# Side-chain substitutions in a minibinder against an Hpt domain

The target was an Hpt domain-containing protein from Thalassomonas: MLDLYMQQSRLYLDEISAAVTEDSQDKWQDRCHKMKGAAGSIGLKQLHAKLVVAEKFTEGQNQKRQLLTEILALNDSAVAAFKSWLEQL

The starting design was a 76-residue minibinder: SNSEEKAAKIRKLLKEIGIGSDDMSDDAKELAVKAVLGVQKGESKYLEKVKAYFDENDPDAGPIMAQLLTQIAEKV

The predicted pose of the binder on its target:
Amino acid sequence: MLDLYMQQSRLYLDEISAAVTEDSQDKWQDRCHKMKGAAGSIGLKQLHAKLVVAEKFTEGQNQKRQLLTEILALNDSAVAAFKSWLEQL
Amino acid sequence: SNSEEKAAKIRKLLKEIGIGSDDMSDDAKELAVKAVLGVQKGESKYLEKVKAYFDENDPDAGPIMAQLLTQIAEKV
């Protein structure tokens, strides 16, 4: 399962990426917050912790691109691990 | 089978994935256990209470957790 999380996280990640391109702190914070809530609701602890930091991050575009790269990698790993856990039930 | 044994198994599974870690109280976590059991009986009241636990600033958290709890109910 996870279809709703995967749909919503993809949307949020696209908007986070757009926030970096647009240099919009408000959009960055809003979308990181929403993704943080989604990740937390299904127990993606490492990703959630990363998004707590990211939501408050105010550095420039290059640093945010690097942070987004880390978030993307954590989300991919978290989703794969969670799918494996669900299949073992 | 024994409803108490199912509750214990569900509680263990939810703890393994860390649902609501630091963000959910023990009472809210027990509400999630009741939601899973309720879905197995065709009841939605506890699932709706879990969905209402999350505030308006996290609009997808409740629905996402509810979908997970329903899927767990199908497997246990």
């Amino acid at each position: 399962m996870l279809d709703l999380y995967m749909q919503q996280s993809r949307l949020y990640l696209d908007e986070i990426s757009a926030a970096v391109t647009e240099d919009s702190q408000d959009k960055w914070q809003d979308r990181c917050h929403k993704m943080k809530g989604a990740a937390g609701s299904i127990g993606l602890k490492q990703l959630h912790a990363k998004l707590v930091v990211a939501e408050k991050f105010t550095e420039g575009q290059n640093q945010k691109r690097q942070l987004l790269t880390e978030i993307l990698a954590l989300n991919d790993s978290a989703v794969a691990a969670f799918k494996s856990w669900l299949e073992q039930l | 089978s024994n409803s108490e044994e199912k509750a214990a198994k569900i509680r263990k599974l939810l703890k393994e994935i860390g649902i609501g870690s630091d963000d959910m109280s023990d009472d809210a976590k027990e509400l999630a256990v009741k939601a899973v059991l309720g879905v197995q009986k065709g009841e939605s009241k506890y699932l709706e209470k879990v969905k209402a636990y999350f505030d308006e600033n996290d609009p997808d958290a409740g629905p996402i957790m509810a979908q997970l709890l329903t899927q767990i109910a199908e497997k246990v």

The site was mostly helical. The binder's fourth helix ran past target Tyr12, Gln8, Leu4 and Met1, and alongside the small target residues Ala38 and Ser41. Its first helix and the following loop helped cover a hydrophobic patch formed by target Ile42, Phe82, Trp85 and Leu89.

All structures and outcomes were computed, and none was measured by experiment. Below, residues belong to the binder unless assigned to the target, and the parent is the best design at the time.

## Isoleucine for Ala61

Isoleucine in place of Ala61 seemed to help predicted binding. Alanine had made a backbone hydrogen bond to target Ser41, whereas isoleucine lay against target Gly37, Ala38 and Ser41. These small residues probably left room for a larger hydrophobic side chain. Among other adjustments, Gly20 gained a backbone-to-backbone hydrogen bond with target Ser41, and Gln67 a bond to the backbone of target Asp3. This mutant became the parent.

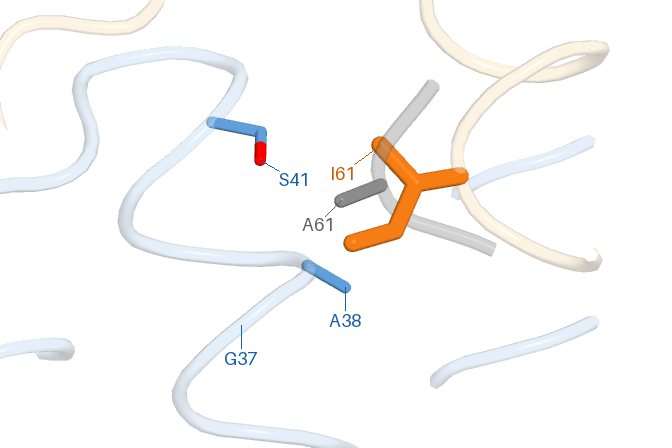
Isoleucine (orange) in place of Ala61 (gray), with target Gly37, Ala38 and Ser41 (blue). Here and below, any dashes link polar atoms that lie close in one sampled model; a bond that most other predictions lack is treated as absent in the text.

## Alanine for Pro63

With alanine in place of Pro63, modelled binding weakened. Both residues only grazed target Leu4, so the contacts did not explain the loss. Proline, which may have helped shape the start of the fourth helix, was kept.

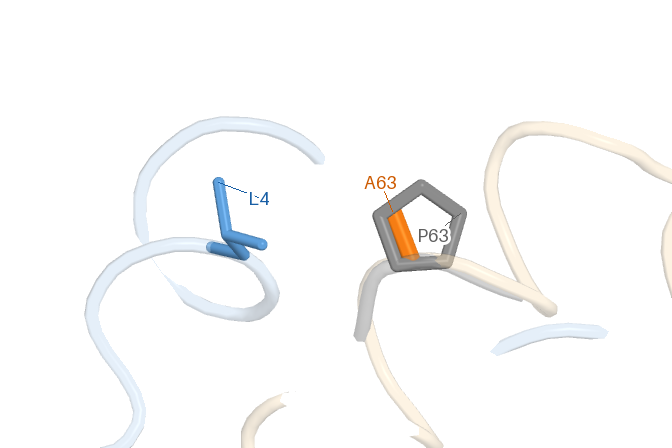
Alanine in place of Pro63, with target Leu4.

## Aspartate for Gly20, tyrosine for Phe54, asparagine for Ile61

Aspartate, tyrosine and asparagine in place of Gly20, Phe54 and Ile61 gave a much worse predicted binder. Position 20 lost its backbone bond to target Ser41, Tyr54 made no steady contact, and polar Asn61 hardly reached the surface isoleucine had covered. Ile19 and Met65 also lost their packing. No one substitution could be blamed, and the parent was retained.

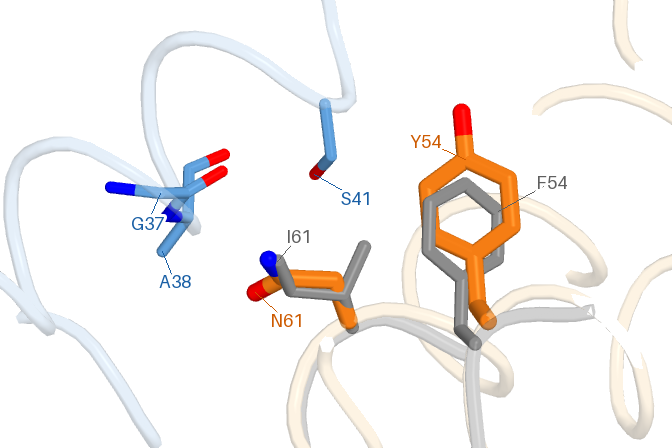
Asparagine in place of Ile61 and tyrosine in place of Phe54, with target Gly37, Ala38 and Ser41.

## Tyrosine for Phe54, valine for Leu68, glutamate for Gln71

When tyrosine, valine and glutamate stood in place of Phe54, Leu68 and Gln71, predicted binding went up. Valine still touched target Ile42 and Phe82 but no longer target Leu86, while Ile72 newly met target Trp85, perhaps because the shorter side chain let the helix settle. Glu71 preserved glutamine's contacts with target Met1 and the target Leu2 backbone, and position 54 remained marginal. Credit could not be divided, and all three were carried forward.

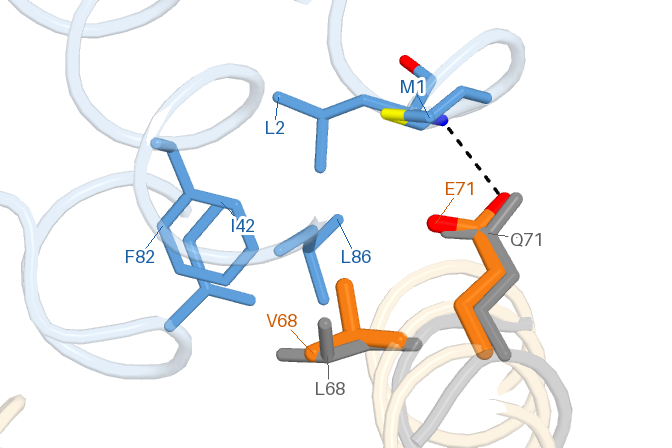
Valine in place of Leu68 and glutamate in place of Gln71, with target Met1, Leu2, Ile42, Phe82 and Leu86.

## Asparagine for Ile17, threonine for Asp60, phenylalanine for Lys75

Asparagine, threonine and phenylalanine in place of Ile17, Asp60 and Lys75 greatly reduced computed target engagement. The mutant could not be placed reliably and was discarded. In the parent, Ile17 had rested on target Phe82 and Trp85, Asp60 had hydrogen-bonded to target Tyr12, and Lys75 had formed a salt bridge with target Glu87. An amide in the aromatic patch and the lost charge pair were both plausible costs.

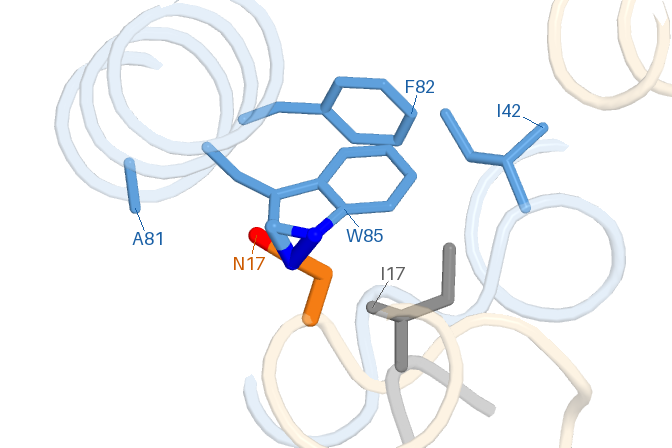
Asparagine in place of Ile17, with target Ile42, Phe82 and Trp85.

## Valine for Ile17

In models of the complex, the mutant with valine in place of Ile17 bound more favorably than the parent. This first-helix position released target Phe82 but held target Trp85. Elsewhere, Asp22 gained a hydrogen bond to target His48, and Asp60 settled against target Tyr12. Trimming one carbon while staying hydrophobic may have improved the overall fit. The mutant became the parent.

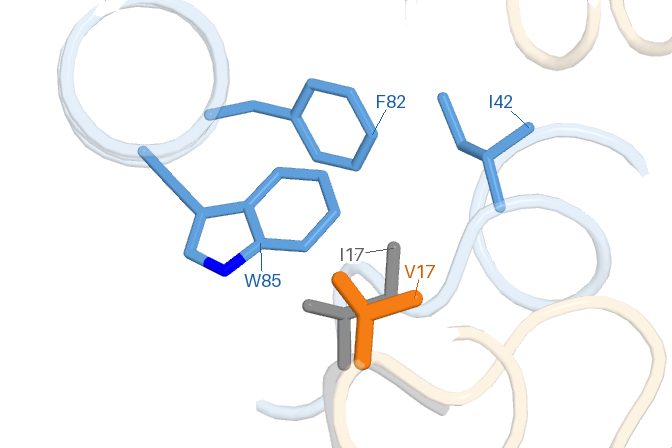
Valine in place of Ile17, with target Ile42, Phe82 and Trp85.

## Glycine for Pro59

Glycine in place of Pro59 appeared to hurt predicted binding severely. This loop position had no steady target contact in parent or mutant, yet the binder shifted, losing the packing of Leu13 on target Trp85 and of Asp60 on target Tyr12. Flexible glycine may have loosened the approach to the fourth helix. Proline stayed.

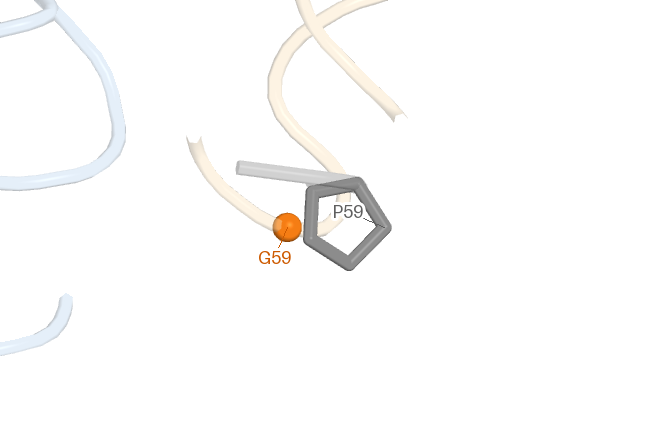
Glycine in place of Pro59, with the parent superimposed on the mutant's pose.

## Glutamate for Ser3, tyrosine for Asp58, alanine for Ile61

With glutamate, tyrosine and alanine in place of Ser3, Asp58 and Ile61, computed binding weakened. Position 3 remained out of contact, while Tyr58 made new contacts with target His33, Lys36 and Gly37. Ala61 exchanged packing on target Gly37 and Ala38 for a backbone bond to target Ser41. Despite its added aromatic contact, the mutant was set aside.

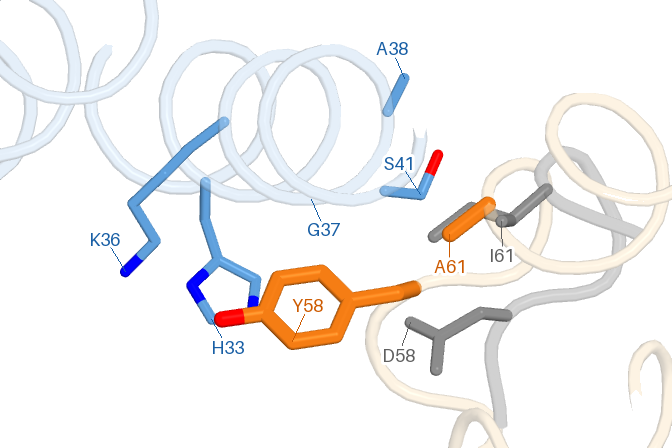
Alanine in place of Ile61 and tyrosine in place of Asp58, with target His33, Lys36, Gly37, Ala38 and Ser41.

## Alanine for Ile61

Alanine in place of Ile61, on its own, made a much worse predicted binder. Its methyl group scarcely reached target Gly37, Ala38 and Ser41, and the hydrogen bonds from Gly20 and Asp22 disappeared. The milder loss in the preceding mutant suggested that its other substitutions, most likely Tyr58, had partly compensated. Isoleucine was kept.

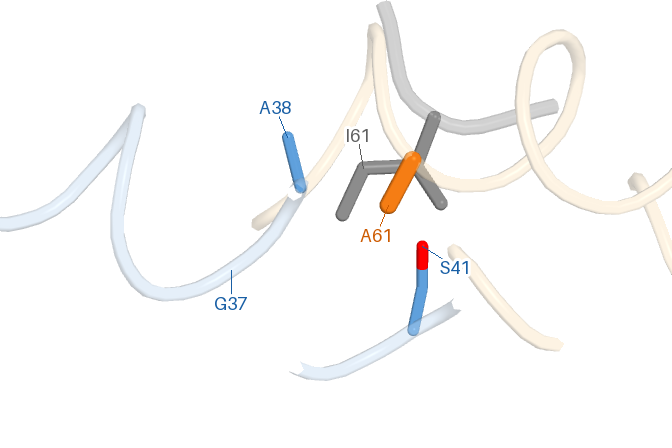
Alanine in place of Ile61, with target Gly37, Ala38 and Ser41.

## Alanine for Leu13

When alanine was put in place of Leu13, predicted binding went down. Leucine had reached from the first helix to both target Trp85 and Leu89, but alanine met only the tryptophan. It was probably too short to cover this hydrophobic surface, and leucine remained.

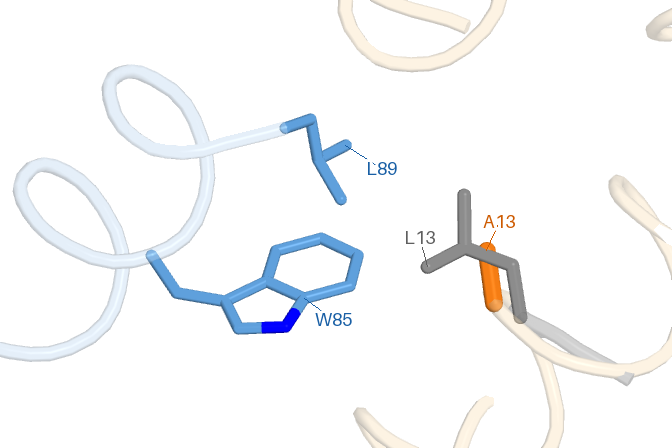
Alanine in place of Leu13, with target Trp85 and Leu89.

## Lysine for Gln67

Lysine in place of Gln67 sharply reduced modelled engagement relative to the parent, and no dependable complex emerged. Glutamine had lain against target Leu4 and hydrogen-bonded to the backbone of target Asp3 and Leu4. Its amide could both donate and accept hydrogen bonds, a versatility that lysine lacked and this backbone probably required. Lysine was rejected.

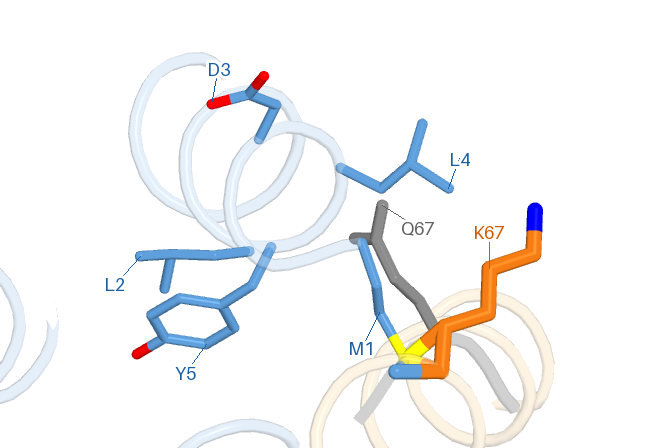
Lysine in place of Gln67, with target Met1 through Tyr5.

## Arginine for Gln67

In the calculations, the mutant with arginine in place of Gln67 bound far less favorably than the parent. Its placement was also uncertain, and glutamine was kept. The two results suggested that long, positive side chains did not fit here, even with acidic target Asp3 nearby.

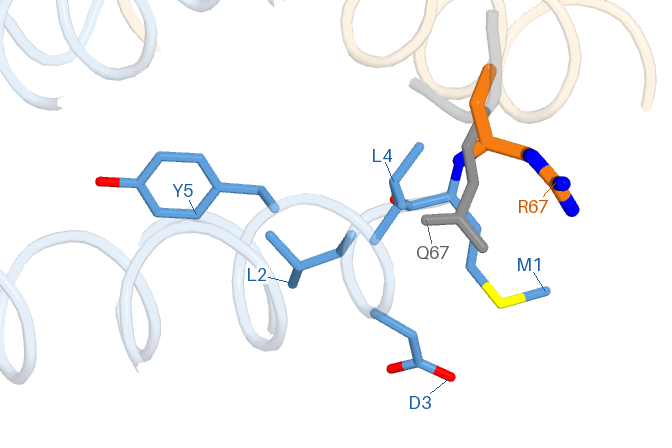
Arginine in place of Gln67, with target Met1 through Tyr5.

## Tyrosine for Met65

Tyrosine in place of Met65 seemed very harmful to predicted binding. Both residues touched target Ser41, but Asp60 lost its packing and hydrogen bond with target Tyr12, and Asp22 its bond to target His48. The rigid ring may have disturbed the fit where flexible methionine could adapt. Methionine stayed.

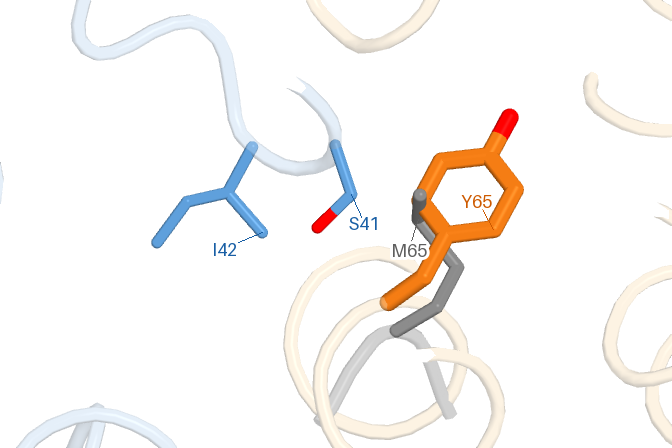
Tyrosine in place of Met65, with target Ser41 and Ile42.

## Methionine for Val17, histidine for Ile19, alanine for Val76

With methionine, histidine and alanine in place of Val17, Ile19 and Val76, modelled binding weakened. Met17 spread across target Ile42, Phe82 and Trp85, and neighboring Glu16 also engaged that tryptophan. His19 traded packing on target Ile42 for a bond to the target Ser41 backbone, while Ala76 made no steady contact. Lost hydrogen bonds from Gly20 and Asp22 may have outweighed the gains. None of the three was kept.

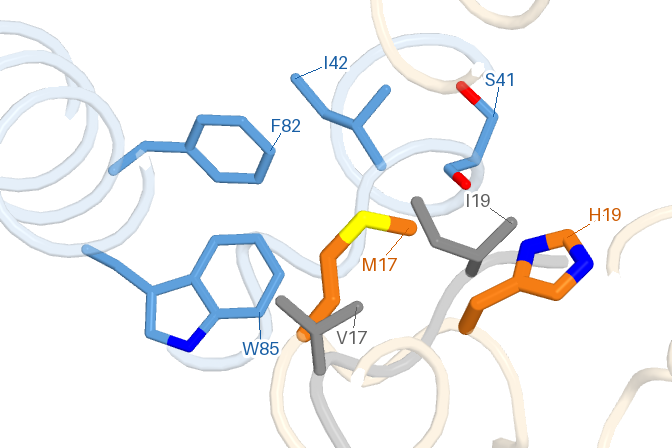
Methionine in place of Val17 and histidine in place of Ile19, with target Ser41, Ile42, Phe82 and Trp85.

## Glycine for Ile19, leucine for Ile64, tyrosine for Glu71

Glycine, leucine and tyrosine in place of Ile19, Ile64 and Glu71 produced a far poorer predicted binder. Glycine removed the side chain that had covered target Ile42, and the other substitutions altered residues facing the target's N-terminal segment. Without a trustworthy bound structure, the new contacts could not be read. The parent was retained.

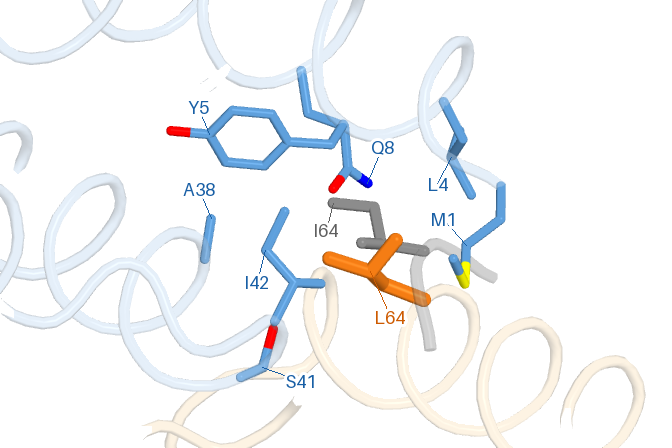
Leucine in place of Ile64, with target residues including Leu4, Tyr5 and Gln8.

## Threonine for Asp60

When threonine alone stood in place of Asp60, computed binding fell. It preserved the contact with target Gln8 and the hydrogen bond to target Tyr12, but no longer packed against that tyrosine. Asp22 also lost its bond to target His48. A hydrogen bond was apparently only part of aspartate's contribution, and aspartate remained.

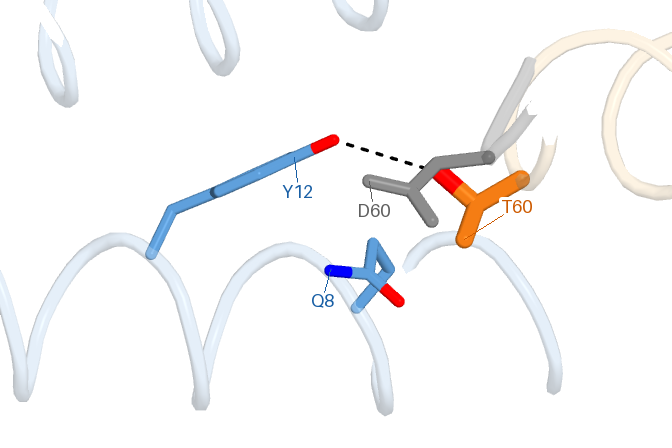
Threonine in place of Asp60, with target Gln8 and Tyr12.

## Leucine for Ile72

Leucine in place of Ile72 reduced predicted engagement relative to the parent. Both isomers met target Trp85, but Val68, one helical turn away, lost contact with target Ile42. The different branching may have altered how the helix sat. Isoleucine was retained.

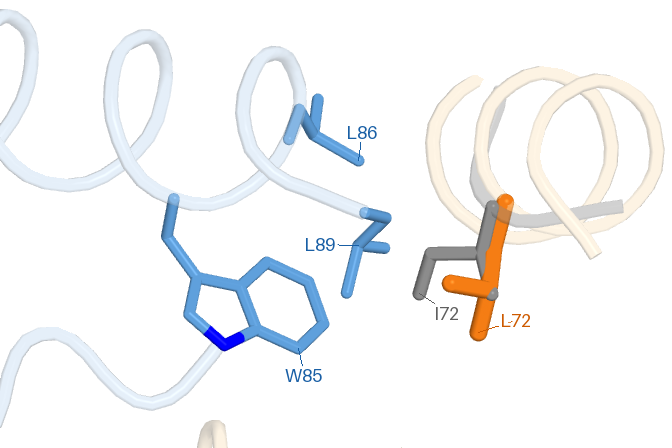
Leucine in place of Ile72, with target Trp85, Leu86 and Leu89.

## Leucine for Ile64

In the modelled complex, the mutant with leucine in place of Ile64 bound much less favorably than the parent. Leucine kept target Leu4, Tyr5 and Gln8 and added target Ala38. However, Asp60 lost its packing on target Gln8 and Tyr12, and Asp22 its bond to target His48. Shape seemed to matter beyond hydrophobicity, and leucine was rejected.

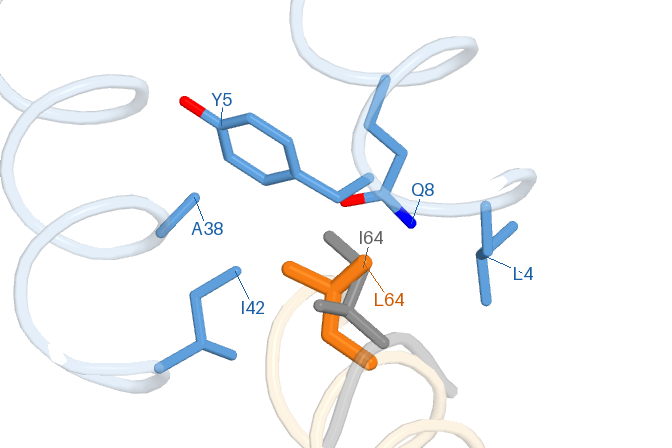
Leucine in place of Ile64, with target Leu4, Tyr5, Gln8 and Ala38.

## Asparagine for Asp60, glutamate for Pro63, threonine for Ile64

Asparagine, glutamate and threonine in place of Asp60, Pro63 and Ile64 appeared to hurt predicted binding greatly, leaving no reliable docked arrangement. Together they moved a charge, removed a proline and put a smaller, polar residue where isoleucine had met target Leu4 and Tyr5. Any of these might have contributed, and none was adopted.

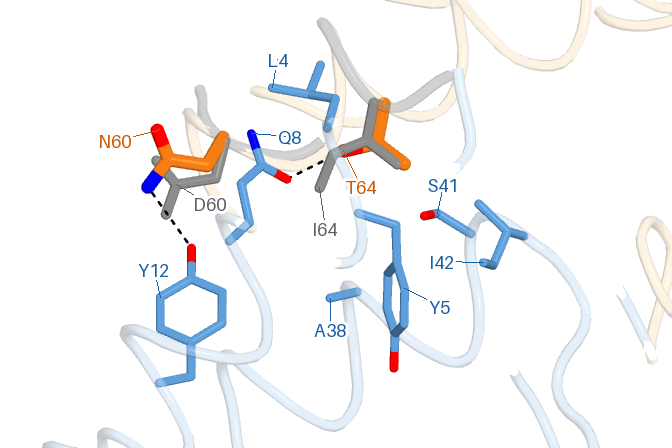
Threonine in place of Ile64 and asparagine in place of Asp60, with target Leu4, Tyr5, Gln8 and Tyr12.

## The resulting design

The best design carried Val17, Tyr54, Ile61, Val68 and Glu71. It had a confidently modelled interface and was predicted to bind far better than the starting design.

Its sequence was: SNSEEKAAKIRKLLKEVGIGSDDMSDDAKELAVKAVLGVQKGESKYLEKVKAYYDENDPDIGPIMAQVLTEIAEKV

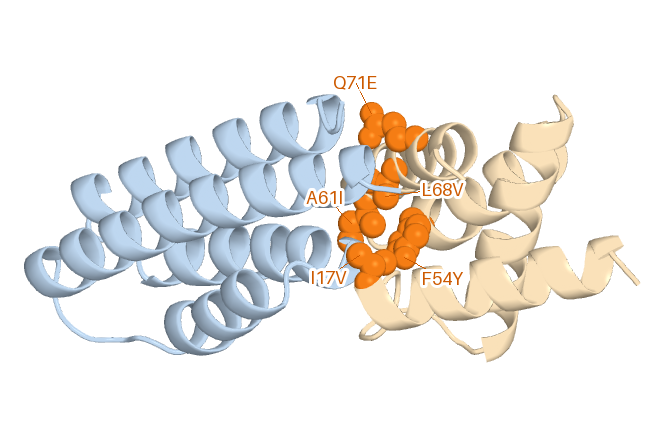
The final complex, with the target pale blue, the binder pale orange and side chains differing from the start as orange spheres.

## What the target favored

The predictions favored an interface carried by the fourth helix, with closely fitted hydrophobic side chains: Ile61 over target Gly37 and Ala38, Ile64 against target Leu4 and Tyr5, and flexible Met65 beside target Ser41. Aliphatic Leu13, Val17, Ile19, Val68 and Ile72 covered the patch around target Ile42 and Trp85.

Among polar residues, the models preferred aspartate at 60, facing target Tyr12, and neutral glutamine at 67, facing the target's N-terminal backbone. Hydrogen bonds from Gly20, Asp22 and Glu71 and the Lys75 salt bridge accompanied these, although none of those four residues was tested alone.

The predictions disfavored alanine at 13 or 61, positive residues at 67, tyrosine at 65, leucine at 64 or 72, and loss of the prolines at 59 and 63. A new local contact often came with losses elsewhere, so each substitution was best judged across the whole interface.